The starting design was an antibody Fv set against a CdiI immunity protein domain-containing protein from Enterobacterales. Every structure and binding outcome described here was computed rather than measured.

Target sequence: MDKNIEKPCELDNLVIIYFGQDCDIFDENCDFDNLLNEYLNTSSAFSLRMLLANLSELNGQSDRYEVLLGRYNGEFAPERWGLTAQEWLDIVNQRLIDYMHEKGYSTELSHF

Starting design: VH: QVQLQQSGPRLVRPSQTLSLTCAISGDSVSNRRASWSWIRQSPSRGLEWLGRTYLGKKRKDDYAVSVKSRITVNPDTSRNQFTLQLNSVTPEDTALYYCARILYTGGESIGPFDYWGQGTLVTVSS VL: QSALTQPASVSGSPGQSITISCTGTSSDIGNYNYISWYQQHPDKAPKVLLYEVSKRPSGVSSRFSGSKSGNTASLTISGLQAEDQADYHCSSYAGGYTWVFGGGTKLTVL

Folding the sequences together gives this model.
């Protein structure tokens, strides 16, 4: 089944670059929390809203895990952190929302 | 400023191993924000990415399917260089070979190839 | 054959605009936006012109612009100048830390 995240996709940066096979760019041990913190702390409010929009679109799909695996194939490997795809998505989504609230960033997606 | 200087033989016989060297100045082969690639160019196929090495905490290598069984890209931190080794060459491996850097720019992109060597024309012929 | 298809040649007159296309499969170009364009003058190595579809490195003229729709990326050069005569190559991240290139396009400025 084809993936359908088509416009600029901030999720690509998170999955392929931060949580990719070269994750030691951002943390020597590729620790899940350190990688996610590095992403959150270095991303603009615009990038984080884009990620929230990408996750919202993905989570609205009944086949969301097939879409995720189809887009990223072996590059998406949550088992490296002892997580299922669902756990990975849920943790990332919750951390993103909590971080944006903590920073006072808008989570409104009406124009995405 | 980053410069990539290539060296190696220009004539290789069929079935032998093609070996090329790319010396780096202005950067390090162990730069954790970069990876190092070989790319070749021929009239029939244009540019063709062959493979890369990334020398982070763990070394990681990735190769194009078309050459994966025959290629090795080796970093050398002591000489600040990396090499291409392509085994069992045929005349179809005749090409202009480039080394190039991929820079990971702030985590917003994967690519581009931002610095290239000068090119080495390699002929594979009896 | 190259993984990405470009026209073999295009031409234009000074001051005009031209567009070069780059088409491939979903896995080779359609899935992501990590798409780059390179300019290559005779006997020179390629030089980055655009990355991430439409972003210009410092020092690259705003006459160069890029776009993508589905499996096709496009490079547009406006206000053609004589020094734009060169070969142009597209490239895309193809997943799994692999890259693919187009076959190249020779631009002639008449």

Binder residues carry the prefix H: (heavy chain) or L: (light chain), and target residues have none. Numbering runs sequentially along each chain, without an antibody numbering scheme.

The heavy chain faced an acidic stretch of the target from Gln21 to Asn29. There H:Arg52 and H:Lys60 formed salt bridges with Asp22 and Asp24, respectively, while H:Arg33, H:Tyr54 and H:Tyr104 gathered around Ile25. The light chain laid tyrosines against the helix bearing Asp12, Asn13 and Ile16, and also reached Arg71 and Glu75. This Fv was the first working design.

## Candidate 1: L:Y97N

L:Tyr97, in CDR-L3, hydrogen-bonded to the backbones of Ile16 and Gln21 and rested against Gln21 and Asp22. Its mutation to asparagine gave a far poorer predicted binder. No reliable pose emerged, so the new contacts were unknown. A short, polar amide may have suited this packed site badly.

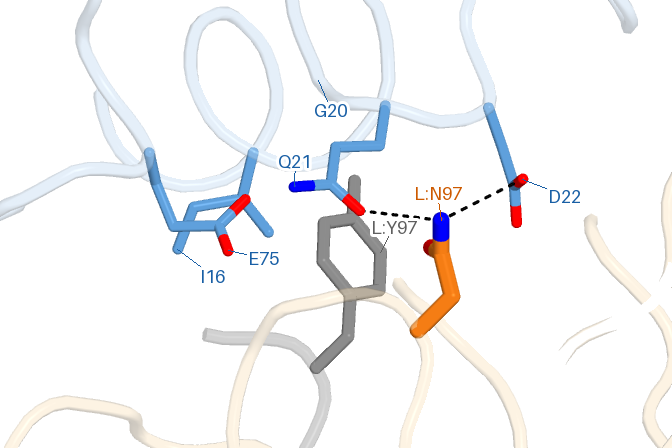
L:Y97N near Ile16, Gln21 and Asp22, with the old side chain gray, the new one orange and target residues blue. Each close-up shows one of several predicted models, with close polar atoms joined by dashes; the discussion ignores those that don't recur across predictions.

## Candidate 2: L:Y32W

Tryptophan replaced L:Tyr32 of CDR-L1, which lay against Asp12, Ile16 and Tyr72 and hydrogen-bonded to the Arg71 backbone. The mutation was predicted to be harmless but brought no gain, and was not kept. The indole still met Ile16 and Tyr72 but gave up the other contacts, suggesting that aromatic packing was sufficient here.

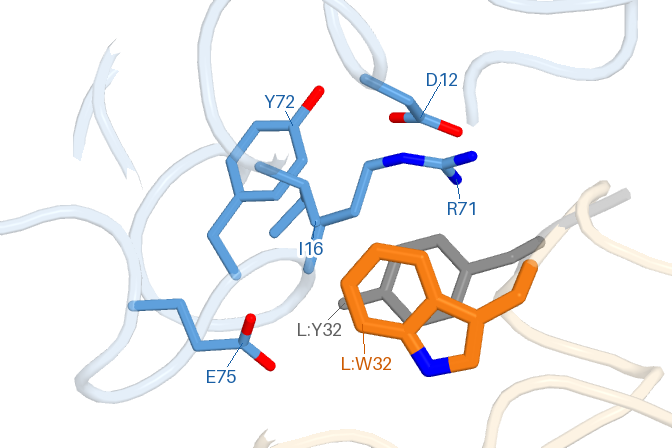
L:Y32W with Asp12, Ile16, Arg71 and Tyr72.

## Candidate 3: H:G56R

H:Gly56, a CDR-H2 residue that only grazed Asp24, became arginine. The candidate came out far behind in the prediction and could not be placed on the target with confidence. Although a positive charge might seem suited to this acidic surface, the loop may have needed glycine's small size or its freedom to adopt unusual backbone angles.

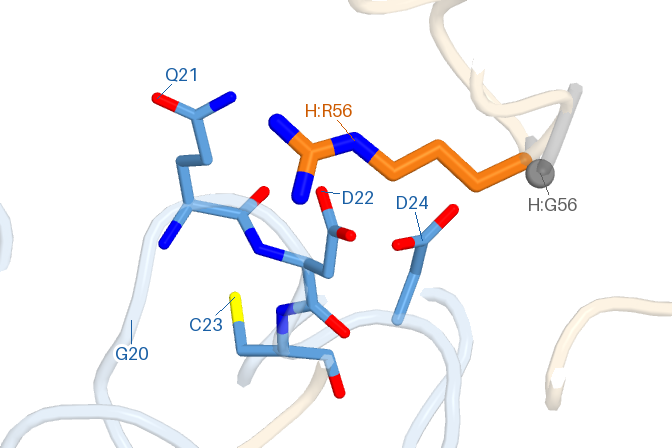
H:G56R laid onto the working design's pose, beside target residues Gly20 to Asp24.

## Candidate 4: L:Y34H

In CDR-L1, L:Tyr34 leaned on Asp12 and hydrogen-bonded to both the side chain and backbone of Asn13. Histidine in its place was predicted to impair binding severely. With no dependable pose, the cause was uncertain, but the smaller, more polar ring perhaps offered too little packing surface.

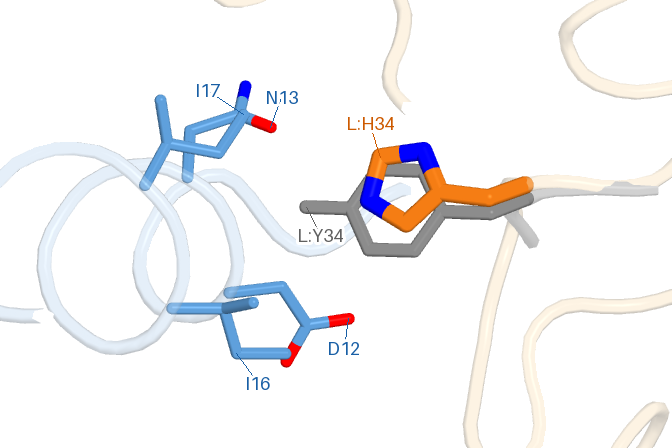
L:Y34H laid onto the working design's pose, near Asp12, Asn13, Ile16 and Ile17.

## Candidate 5: L:Y97V

This mutation put valine in place of L:Tyr97, whose hydroxyl bonded to the Ile16 and Gln21 backbones. The candidate came out level in the prediction, and the working design stood. Valine kept contact with Gln21 without those bonds, while H:Asp62 lost its bond to Gln21 and L:Tyr32 its contact with Tyr72. Since valine and asparagine are similar in size, their contrast suggested that nonpolar character mattered more here than hydrogen bonding.

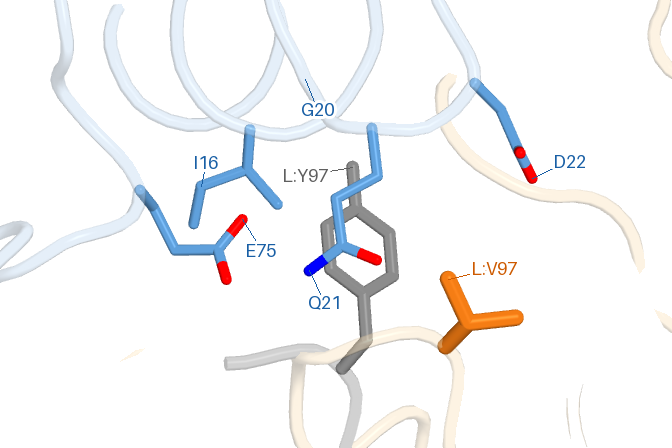
L:Y97V with Ile16, Gln21, Asp22 and Glu75.

## Candidate 6: H:Y54E

H:Tyr54 of CDR-H2, which covered Asp22, Asp24 and Ile25 and hydrogen-bonded to Asp24, was changed to glutamate. Predicted binding was about the same, and tyrosine was retained. The new carboxylate sat near the like charges of Asp22 and Asp24. H:Arg32 lost its bond to Asp24 and L:Tyr93 its packing against Glu75, while H:Lys60 gained contact with Asp22. These contacts did not explain why the mutation was tolerated.

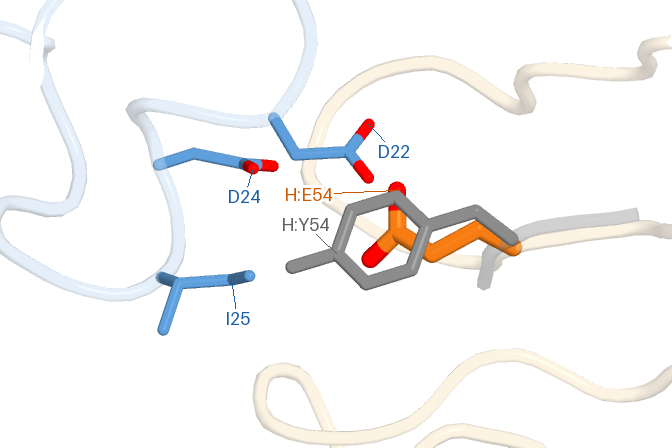
H:Y54E beside Asp22, Asp24 and Ile25.

## Candidate 7: H:G106P

Proline was introduced at H:Gly106 in CDR-H3, which had only brushed Tyr18. This candidate outperformed the working design in silico and replaced it. The proline ring settled against Phe26 and Thr42, and the H:Gly107 backbone gained a hydrogen bond to Tyr18, although H:Arg33 lost contact with Ile25. Proline probably added nonpolar surface while stiffening a glycine-rich loop in a useful shape.

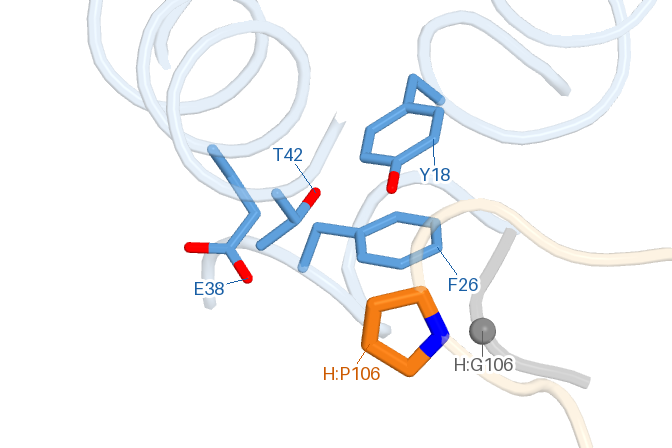
H:G106P with Tyr18, Phe26, Glu38 and Thr42.

## Candidate 8: L:Y34F

L:Tyr34 now touched Ile17 as well as Asp12, and mutation to phenylalanine removed the hydroxyl that bonded to Asn13. The change was predicted to be neutral and was not carried forward. The ring lay against Asp12, Ile16 and Ile17; elsewhere, L:Asn33 reached Pro8 and H:Pro106 left Phe26. Together with the histidine result, this implied that a large hydrophobic ring counted for more than the bonds to Asn13.

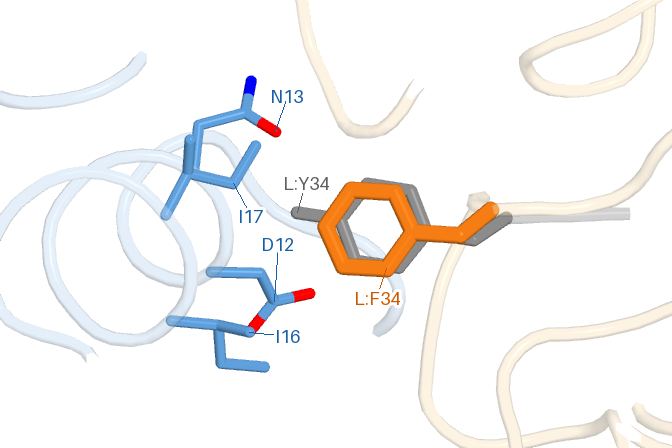
L:Y34F with Asp12, Asn13, Ile16 and Ile17.

## Candidate 9: L:N31K

L:Asn31 of CDR-L1, which held Arg71 through a hydrogen bond from its own backbone, became lysine. The result was a better predicted binder and the new working design. Lysine preserved that bond, added one to the Arg71 backbone and lay along the arginine. Meanwhile L:Tyr97 gained packing against Ile16, and L:Tyr32 lost its bond to Arg71. The long, flexible side chain apparently could reach a backbone carbonyl despite the positive charge nearby.

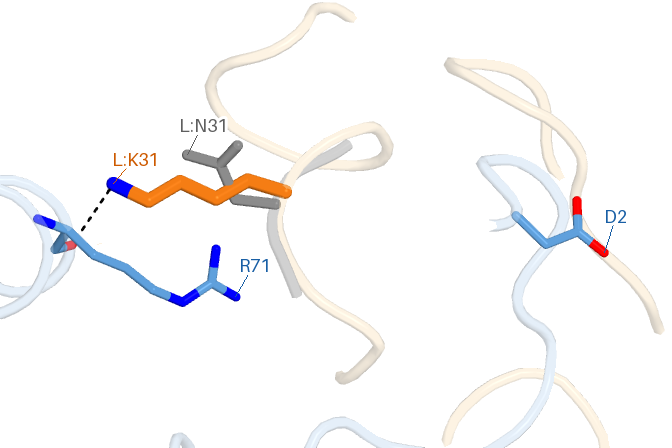
L:N31K near Asp2 and Arg71.

## Candidate 10: H:R32L

Leucine replaced H:Arg32 in CDR-H1, a hydrogen-bond partner of the Asp24 backbone. The mutation was predicted to be harmful and was dropped. Leucine made only glancing contact with Ile25, though H:Lys57 gained packing against Asp24. Losing both the bond and a positive charge beside the acidic stretch was the likely cost.

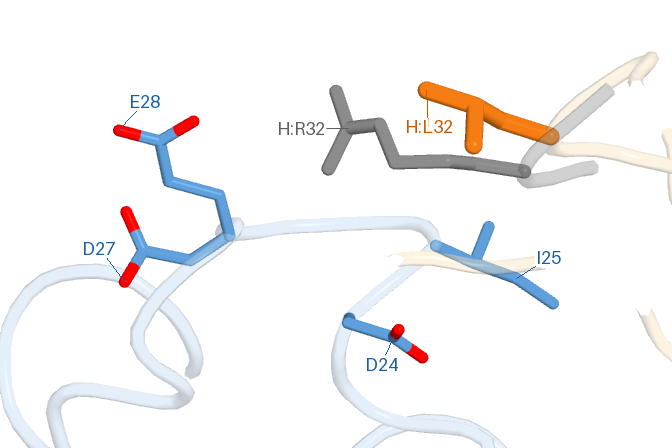
H:R32L with Asp24, Ile25, Asp27 and Glu28.

## Candidate 11: H:R32K

The same arginine, bonded to the Asp24 backbone, was next changed to lysine, conserving its charge. This candidate underperformed the working design in silico. Lysine scarcely reached Ile25 and Glu28 and did not make the bond, while H:Lys57 again met Asp24. Charge alone thus seemed insufficient without the reach and bonding geometry of arginine's guanidinium group.

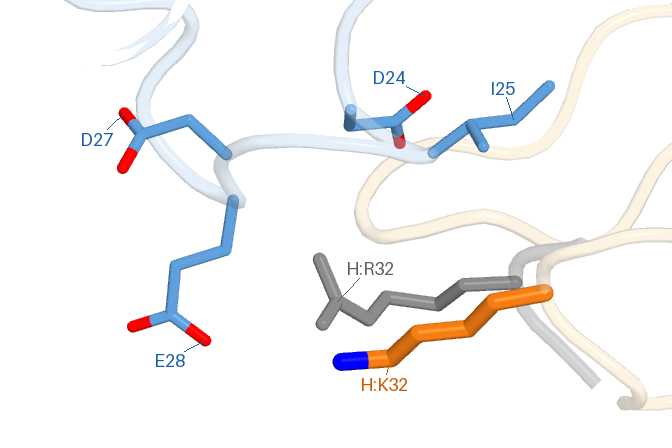
H:R32K with Asp24, Ile25, Asp27 and Glu28.

## Candidate 12: H:K60T

H:Lys60 in CDR-H2 formed a salt bridge with Asp24, rested on Gln21 and bonded to the Gln21 backbone. Mutation to threonine was predicted to improve binding, and it joined the working design. Threonine exchanged those contacts for a hydrogen bond to Asp22, which H:Tyr104 ceased to bond. The contacts alone did not account for the gain, though a shorter side chain may have let neighboring loops settle more favorably.

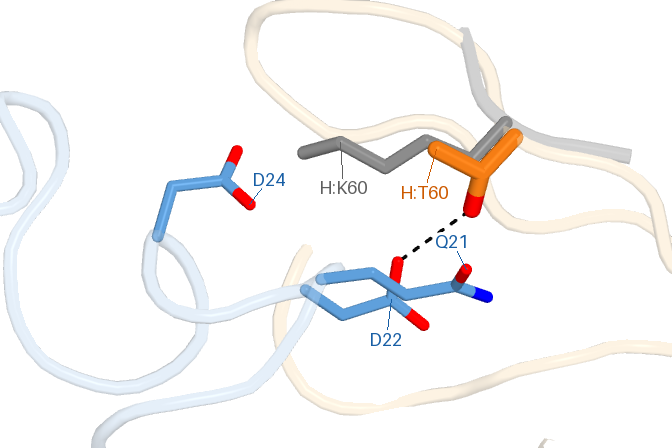
H:K60T beside Gln21, Asp22 and Asp24.

## Candidate 13: L:Y93L

L:Tyr93 of CDR-L3, which sat against Ile16 and hydrogen-bonded to Glu75, became leucine. The candidate was a much poorer predicted binder. Leucine hardly met Ile16 and could not bond to Glu75. Other contacts shifted too: L:Tyr32 picked up a bond to Glu75, while H:Arg32, H:Arg33 and H:Thr60 each lost an interaction. Leucine was probably too short to fill the tyrosine's place.

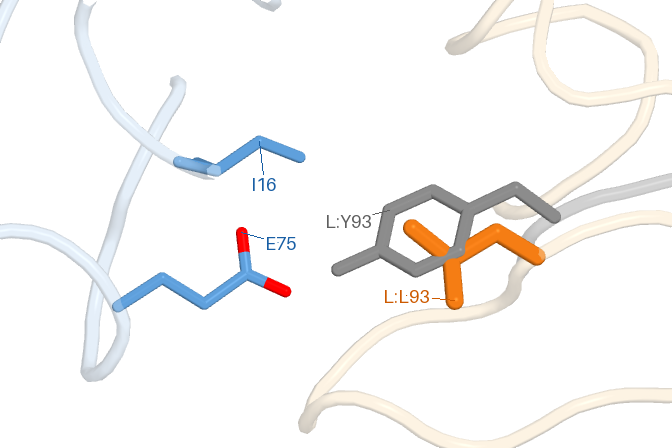
L:Y93L with Ile16 and Glu75.

## Candidate 14: H:R32K

Lysine was tried again at H:Arg32, now with H:Thr60 present and the arginine touching Glu28 as well as bonding to the Asp24 backbone. The candidate came out behind in the prediction. Lysine only skimmed Asp24 and Ile25, H:Arg33 lost its Ile25 backbone bond and Phe26 contact, and H:Gly107 lost a bond to Thr42. Arginine's longer reach appeared to matter in this background too.

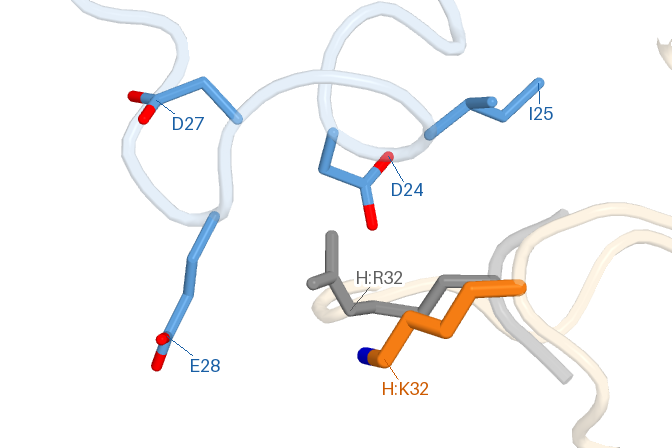
H:R32K near Asp24, Ile25, Asp27 and Glu28.

## Candidate 15: L:Y93H

Histidine, which is both aromatic and able to hydrogen-bond, replaced L:Tyr93 between Ile16 and Glu75. The mutation was predicted to be very harmful. The smaller ring made only marginal contact with either partner, H:Arg33 loosened its hold on Ile25 and Phe26, and L:Tyr34 shifted its packing from Asp12 to Ile17. As with leucine, the likely problem was a failure to span both partners.

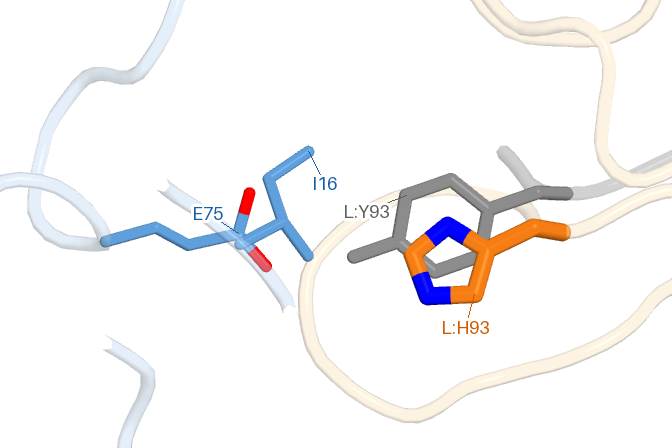
L:Y93H with Ile16 and Glu75.

## Candidate 16: L:K31W

L:Lys31, which lay along Arg71 and bonded to it through both backbone and side chain, became tryptophan. This candidate underperformed in silico by a wide margin. Only the bond from the binder's backbone survived at this position. H:Arg33, H:Tyr54 and H:Gly107 also lost contacts, although H:Arg32 gained a salt bridge with Asp24. The rigid indole presumably could not follow lysine's path and may have shifted the whole Fv.

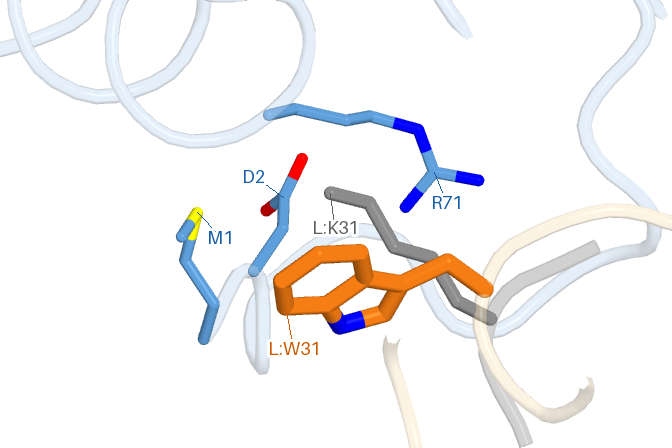
L:K31W near Met1, Asp2 and Arg71.

## Candidate 17: H:T105I

Isoleucine replaced H:Thr105, a CDR-H3 residue in faint contact with Phe26. The mutation was predicted to impair binding and was set aside. Isoleucine touched Phe26 just as faintly, so the contacts offered no explanation.

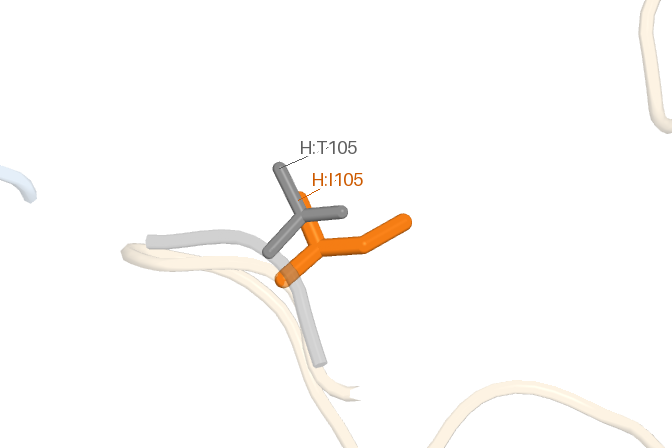
H:T105I, with no target residue close enough to be drawn.

## The final design

The best design was candidate 12, which carried H:G106P/H:K60T/L:N31K. It was a far better predicted binder than the starting design, and its interface was modelled with confidence.

Final design: VH: QVQLQQSGPRLVRPSQTLSLTCAISGDSVSNRRASWSWIRQSPSRGLEWLGRTYLGKKRTDDYAVSVKSRITVNPDTSRNQFTLQLNSVTPEDTALYYCARILYTPGESIGPFDYWGQGTLVTVSS VL: QSALTQPASVSGSPGQSITISCTGTSSDIGKYNYISWYQQHPDKAPKVLLYEVSKRPSGVSSRFSGSKSGNTASLTISGLQAEDQADYHCSSYAGGYTWVFGGGTKLTVL

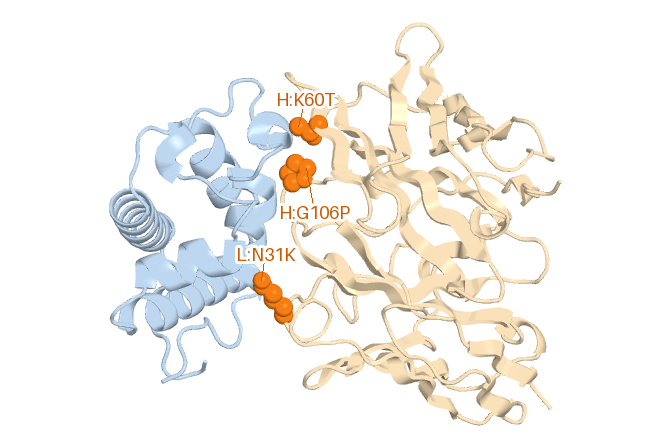
The final complex, with the target pale blue, the binder pale orange and the side chains of H:G106P/H:K60T/L:N31K as orange spheres.

Along the target's acidic stretch, the predictions favored well-placed hydrogen-bond donors: arginine at H:32 for the Asp24 backbone and threonine at H:60 for Asp22, alongside the unvaried salt bridge from H:Arg52. Charge alone was a poor guide, since lysine could not stand in for H:Arg32 and glutamate was tolerated at H:54. Elsewhere they favored proline at H:106 against Phe26 and Thr42, and a flexible lysine at L:31 along Arg71.

Around Ile16, the predictions favored hydrophobic, mostly aromatic side chains. Tyrosine was preferred at L:93, where it also reached Glu75, whereas L:32 accepted tryptophan, L:34 phenylalanine and L:97 valine. The changes to avoid, on this computed evidence, were smaller polar residues at L:34 and L:97, shorter side chains at L:93 and H:32, tryptophan at L:31, arginine in place of H:Gly56 and isoleucine in place of H:Thr105.